Interviewer: What surface does this minibinder cover?

Designer: A patch of helices and loops on a bacterial nitrogenase-associated protein, where alanines and leucines lie among charged side chains. All structures and binding outcomes here are computed, not measured.

Interviewer: The target sequence is: MLVNFYEKPGCANNTRQRRLLEAAGCRVLAHDLLSEPWTAERLRAFFGDRPVAQWLNPAAPRVKSGAVRPQTLDAATALALLLAEPLLIRRPLIEVAGWRTVGFDAAELERQLGVRFASAAPDGCSRR

The 68-residue starting binder is: MKTDREKAREQFQNLDLDLLKKVLRATQIQRRGKREKGTITPAEERGIQTHISVLRQLIREKRRKLAQ

A model of the two together, with the target as the first chain:
């Protein structure tokens, strides 16, 4: 299964997430999210019906400083900001055969991709 | 009751001059793309024009403060 994975090169979390996908049997194509020639329409397709505040990277310097306040943004403003400064985009962006999402939600990815990620959970938890 | 212009200003007013300029450029590029594809609605035109107007006003204000 081919996974398009949009990451910040050198990010430890994105690298770990990519390795989880590979270990689960996916072929991962990594893309540099910061240099991707985004249009508003391409980028918007990754966010689905999530609240606008969830489109932004909470660790981005301008979010941490308070200059950008995700909870105050409408969709048009958020997209303009994300295009102007891609570091604000929540990571990773993931696309598989036309299905798109933002962030690394392990349970959602397992369902959508038909895979299982490695788990350290005790056997008793898995019986449910 | 807040107008569309007041809502837009609240979203942009804390941004520095460099980011305001980048957002203005990104907004203009977005409008151009929608116009070229013929996908822009009248409501989108009004909303985008409001954002551009507010961004230009904020850029003028910040340039004036820097010139003091």
């Amino acid at each position: 299964m081919l996974v398009n994975f949009y990451e910040k090169p050198g990010c430890a979390n994105n690298t770990r997430q990519r390795r989880l996908l590979e270990a689960a049997g996916c072929r991962v194509l990594a893309h540099d999210l910061l240099s991707e020639p985004w249009t508003a329409e391409r980028l918007r397709a990754f966010f689905g019906d999530r609240p606008v505040a969830q489109w932004l990277n909470p660790a981005a310097p301008r979010v941490k400083s308070g200059a950008v306040r995700p909870q105050t943004l409408d969709a048009a403003t958020a997209l303009a900001l994300l295009l102007a400064e891609p570091l604000l985009i929540r990571r990773p962006l993931i696309e598989v055969a036309g299905w798109r999402t933002v962030g690394f939600d392990a349970a959602e990815l397992e369902r959508q991709l038909g895979v299982r990620f490695a788990s350290a959970a005790p056997d008793g938890c898995s019986r449910r | 009751m807040k107008t569309d212009r007041e809502k837009a200003r609240e979203q942009f007013q804390n941004l520095d001059l460099d980011l305001l300029k980048k957002v203005l450029r990104a907004t203009q590029i977005q409008r151009r793309g929608k116009r070229e594809k013929g996908t822009i609605t009248p409501a989108e035109e009004r909303g985008i024009q409001t954002h551009i107007s507010v961004l230009r006003q904020l850029i003028r204000e910040k340039r004036r403060k820097l010139a003091q």

What do the binder substitutions Leu19Val and Lys22Tyr do?

Designer: In helix 2, Leu19 rests against target Arg62 and Leu81, and Lys22 against Ala84. Predicted binding is far weaker than for the parent sequence, meaning the best design so far. No reliable complex emerges, and neither substitution can be blamed alone.

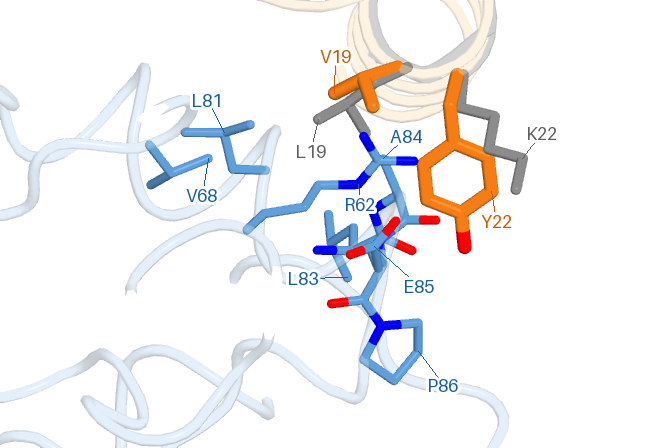
Leu19Val and Lys22Tyr overlaid on the parent pose, with old side chains gray, new ones orange, and target residues, including Arg62, Leu81 and Ala84, blue. These views use one predicted model apiece and draw its polar contacts as dashes; a bond that most other predictions lack is treated as absent in the text.

Interviewer: What about Asn14Leu?

Designer: This loop asparagine grazes target Ala67 and Arg69. Predicted affinity is about the same, although leucine settles against Ala67, so the parent sequence stays.

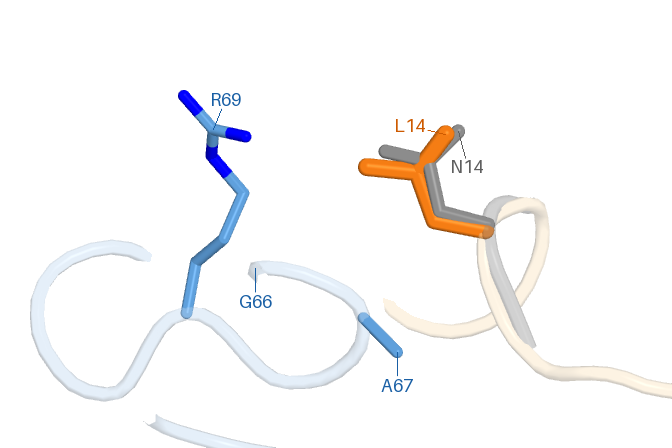
Asn14Leu beside target Gly66, Ala67 and Arg69.

Interviewer: And Leu19Tyr, Val23Trp and Gln30Lys together?

Designer: Along helix 2, Leu19 touches target Arg62 and Leu81, Val23 meets Leu81, and Gln30 meets Ala40. Predicted affinity falls steeply, leaving no dependable binding arrangement. Two large rings may crowd the surface around Leu81.

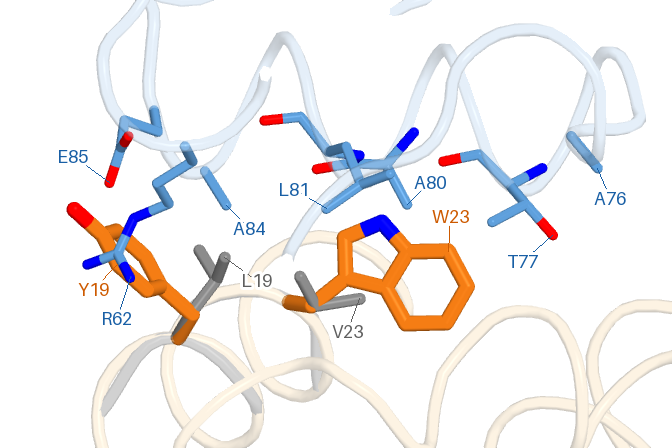
Leu19Tyr and Val23Trp overlaid on the parent pose, near target Arg62, Ala80 and Leu81.

Interviewer: How does Glu10Met with Lys22Arg fare?

Designer: Glu10, in helix 1, brushes target Arg69, while Lys22 lies against Ala84. This variant is predicted to bind more tightly and becomes the parent sequence. Arg22 hydrogen-bonds to the target's Ala84 backbone and forms a salt bridge with Glu85, despite the nearby positive Arg62. Met10 makes no lasting contact here, so arginine is the likelier contributor, though it isn't tested alone.

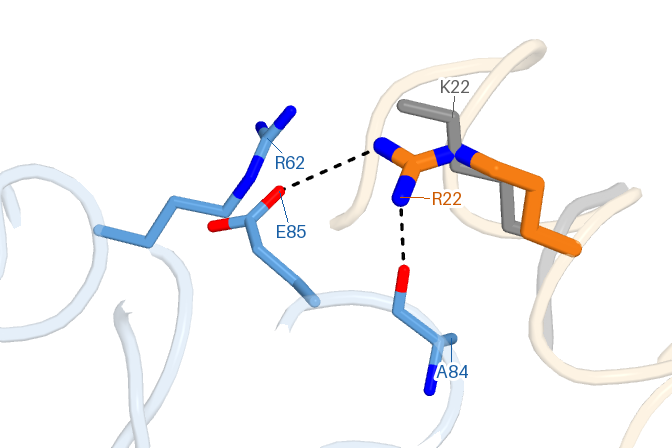
Lys22Arg with target Arg62, Ala84 and Glu85.

Interviewer: What happens with Gln11Arg and Gln49Arg?

Designer: Gln11, in helix 1, sits against target Leu73 and Thr77 and hydrogen-bonds to Asp74 and Thr77. Gln49, in helix 3, has no regular partner. Predicted binding hardly changes, and neither is kept. Arg11 still touches Thr77, pairs with Asp74 and bonds to the Thr72 backbone, perhaps an even trade. Arg49 remains unengaged.

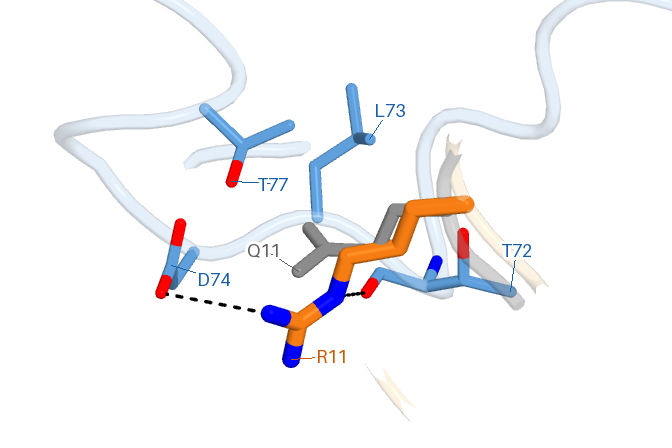
Gln11Arg among target Thr72, Leu73, Asp74 and Thr77.

Interviewer: And Ile48Tyr?

Designer: Ile48, in helix 3, has no consistent target contact. Predicted affinity rises, and Tyr48 is carried forward. The ring only skims target Ala76, but binder Ala26 now meets Ala80, binder Gln30 hydrogen-bonds to the Ala76 backbone, and binder His51 to Asp74. Gln30 and His51 lose their packing against target Leu83 and Thr77, respectively. The benefit may come from a subtle reseating of the binder.

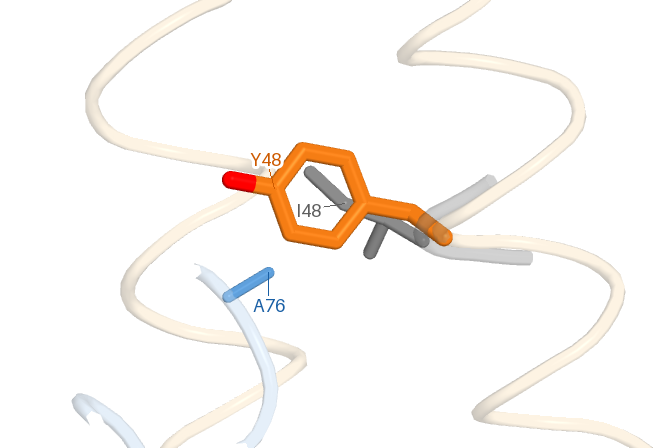
Ile48Tyr near target Ala76.

Interviewer: What does Asn14Ile do?

Designer: Asn14 now lies against target Ala67. Predicted binding is essentially unchanged, so asparagine stays. Isoleucine leans on target Arg69 instead, and packing gains and losses elsewhere may cancel.

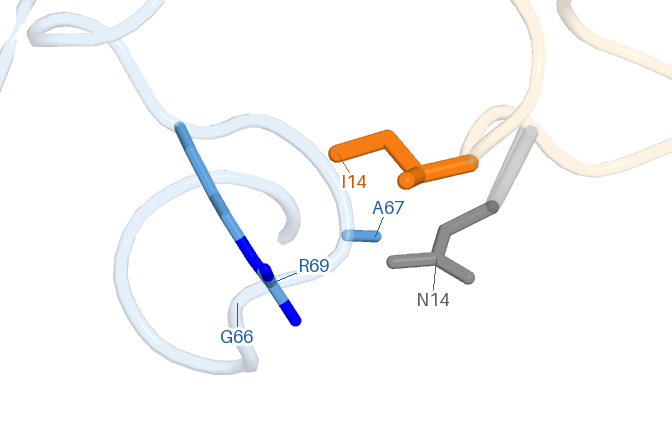
Asn14Ile alongside target Gly66, Ala67 and Arg69.

Interviewer: What about Leu19Tyr, Arg22Tyr and Lys37Asn?

Designer: Leu19 touches target Arg62, Arg22 engages Ala84 and Glu85, and Lys37, further along helix 2, pairs with Glu41. The variant is predicted to bind far more weakly, and its placement is uncertain. Removing salt bridges while adding bulk could explain that.

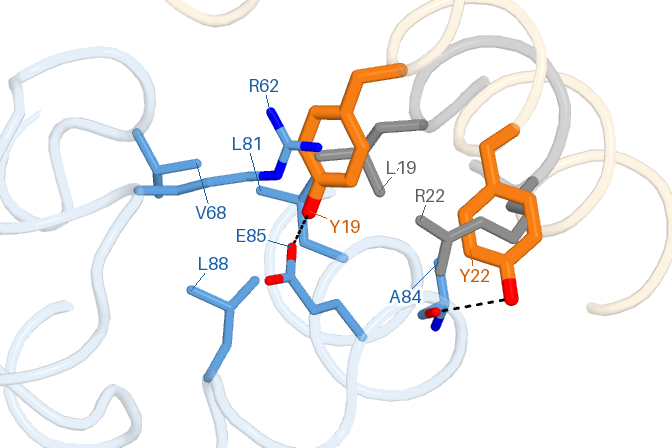
Leu19Tyr and Arg22Tyr with target Arg62, Leu81, Ala84 and Glu85.

Interviewer: And Gln11Asn with Thr27Asn?

Designer: Gln11 hydrogen-bonds to target Asp74 and Thr77, while Thr27, in helix 2, just reaches Ala80. Predicted affinity falls sharply. Asn11 keeps its packing against Leu73 and Thr77 but bonds to Thr72 instead, Asn27 still grazes Ala80, and packing shifts elsewhere. Being one carbon shorter, asparagine may not reach glutamine's partners, though position 27 could also contribute.

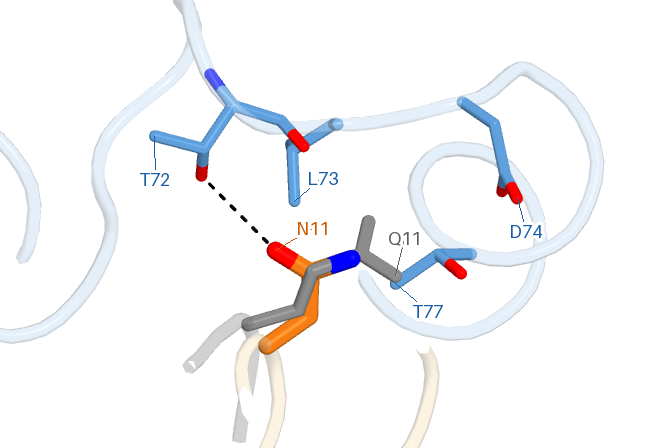
Gln11Asn beside target Thr72, Leu73, Asp74 and Thr77.

Interviewer: How does Leu15Tyr fare?

Designer: This loop leucine lightly contacts target Ala67, Val68 and Leu81. Predicted binding is much weaker. Tyrosine presses against Val68 and Leu81, but binder Gln11 loses its hydrogen bonds to Asp74, and binder Asn14 leaves Ala67. The ring seems to make room for itself at its neighbours' expense.

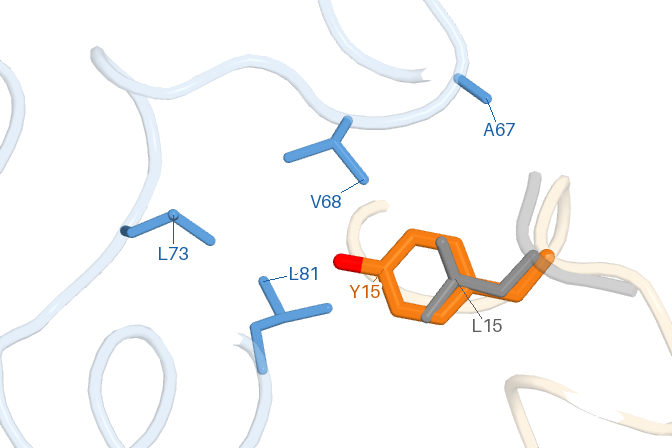
Leu15Tyr among target Ala67, Val68, Leu73 and Leu81.

Interviewer: What about Gln11Tyr, Leu19Asp and Lys37Gly?

Designer: Gln11 bonds to target Asp74 and Thr77, Leu19 touches Arg62, and Lys37 pairs with Glu41. Predicted affinity falls a long way, with no trustworthy model of the complex. Tyrosine probably cannot reproduce the amide's hydrogen bonds, aspartate puts charge where a nonpolar group sits, and glycine can loosen a helix.

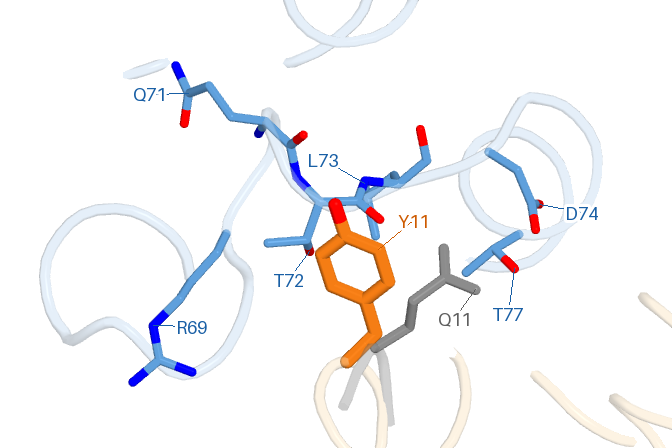
Gln11Tyr overlaid on the parent pose, near target Leu73, Asp74 and Thr77.

Interviewer: And Gln30Met, Lys37Ser and Lys65Glu?

Designer: Gln30 touches target Ala40 and bonds to the Ala76 backbone. Lys37 pairs with Glu41, and Lys65, in helix 3, has no stable partner. Predicted binding is stronger, so all three join the parent sequence. Met30 nestles among target Ala40, Ala76, Leu79, Ala80 and Leu83, while Ser37 and Glu65 make no sustained contact. A flexible, nonpolar chain on this hydrophobic patch plausibly outweighs the lost hydrogen bond and salt bridge, although its effect isn't isolated.

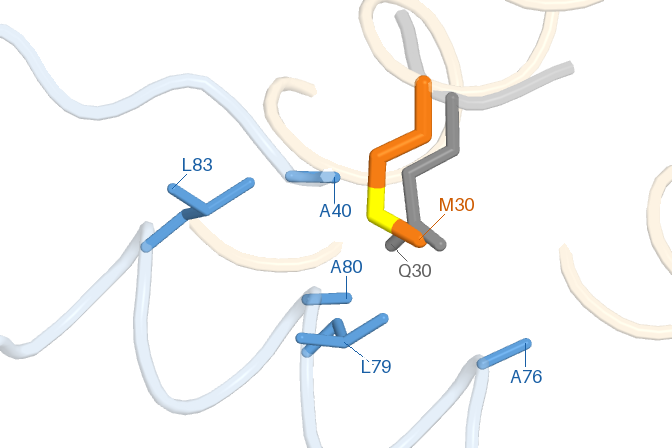
Gln30Met with target Ala40, Ala76, Leu79, Ala80 and Leu83.

Interviewer: What do Asp16Gly, Leu19Ala and Val23Ile do?

Designer: Asp16, in the loop, forms a salt bridge with target Arg62, which Leu19 also touches, and Val23 meets Leu81. This variant is predicted to bind much more weakly, and its contacts can't be read reliably. Stripping both charge pairing and packing from Arg62 is a possible cause.

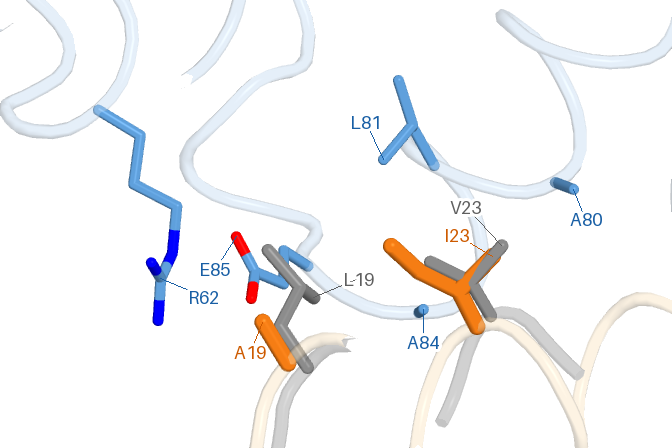
Val23Ile and Leu19Ala near target Arg62, Ala80 and Leu81.

Interviewer: And Gln11Lys, Phe12Gln and Leu19Tyr?

Designer: Gln11 and its helix 1 neighbour Phe12 lie against target Thr77, Gln11 also bonds to Asp74, and Leu19 meets Arg62. Predicted binding is far weaker, with no convincing fit. Every variant containing Tyr19 shows such a drop, which casts suspicion on it, but it always comes with other substitutions.

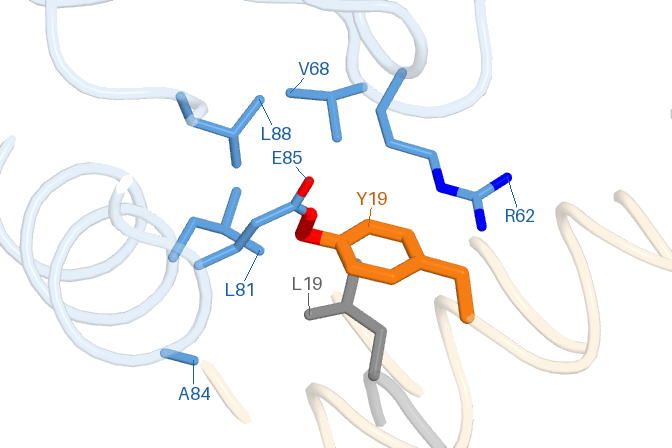
Leu19Tyr beside target Arg62, Val68, Leu81 and Glu85.

Interviewer: What about Asn14Gly, Leu19Met and Met30Lys?

Designer: Asn14 touches target Ala67, Leu19 touches Arg62, and Met30 covers the hydrophobic patch. Predicted affinity falls heavily. Gly14 scarcely reaches Ala67, Met19 spreads across Arg62, Leu81 and Glu85, and Lys30 retains only Ala40. Binder Arg22 also loses its packing against Ala84. Lysine's charged tip probably suits the patch poorly, though the other substitutions may share the blame.

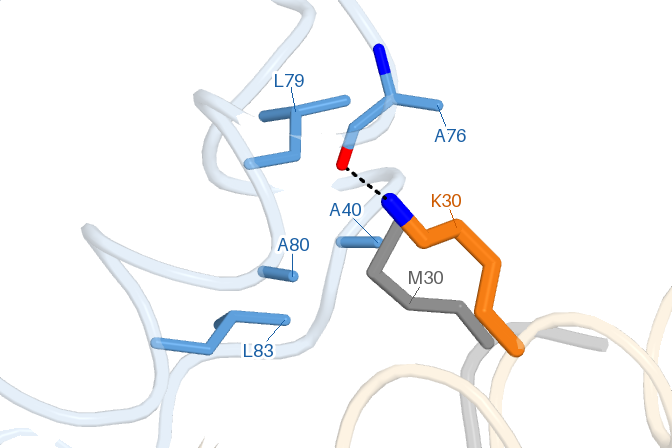
Met30Lys with target Ala40, Ala76, Leu79, Ala80 and Leu83.

Interviewer: How does Asn14Tyr with Arg22Lys compare?

Designer: Asn14 meets target Ala67, and Arg22 engages Ala84 and Glu85. Predicted affinity holds roughly level, so the parent sequence stays. Tyr14 covers Ala67 and Arg69. Lys22 still touches Ala84 but lacks the hydrogen bond and salt bridge. Either the changes offset each other, or arginine matters less than its contacts suggest.

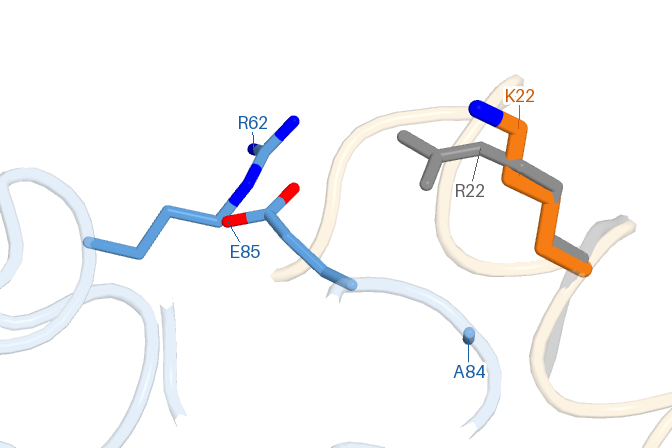
Arg22Lys near target Arg62, Ala84 and Glu85.

Interviewer: And Met10Glu with Thr50Ile?

Designer: Met10 now hydrogen-bonds through its backbone to target Arg69, and Thr50, in helix 3, has no persistent contact. Predicted binding is much the same, and neither is kept. Ile50 finds no partner, while Glu10 preserves the backbone bond, suggesting that this side chain matters little.

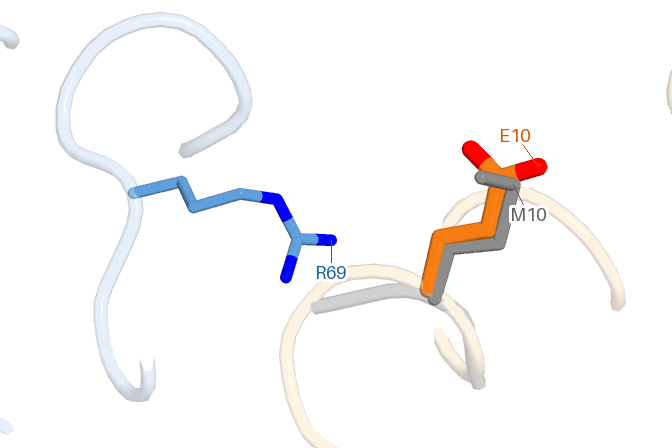
Met10Glu beside target Arg69.

Interviewer: Which design is best overall?

Designer: The one carrying Glu10Met, Lys22Arg, Gln30Met, Lys37Ser, Ile48Tyr and Lys65Glu. It is predicted to bind far more tightly than the start, with a confidently modelled interface.

Its sequence is: MKTDREKARMQFQNLDLDLLKRVLRATQIMRRGKRESGTITPAEERGYQTHISVLRQLIREKRRELAQ

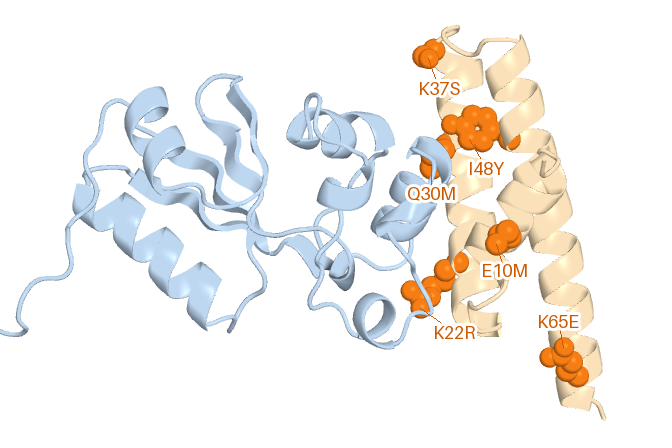
The whole final complex, with the target pale blue, the binder pale orange, and side chains that differ from the start as orange spheres.

Interviewer: What does this target want from a binder?

Designer: The predictions favor a nonpolar face on helix 2: methionine at 30 for the target's alanine and leucine patch, Ala26 against Ala80, Val23 against Leu81, and Leu19 against Arg62. Around it, they favor polar partners: binder Gln11 for target Asp74 and Thr77, His51 for Asp74, Asp16 for Arg62, and probably Arg22 for Ala84 and Glu85. Tyrosine at 48 helps, apparently indirectly. Binder positions 10 and 14 are tolerant, arginine seems acceptable at 11, and the salt bridge from 37 appears dispensable.

They disfavor tyrosine at 15. With less certainty, because these substitutions come in groups, they also argue against replacing Leu19, shortening Gln11, placing aromatic rings at 22 or 23, and putting lysine at 30.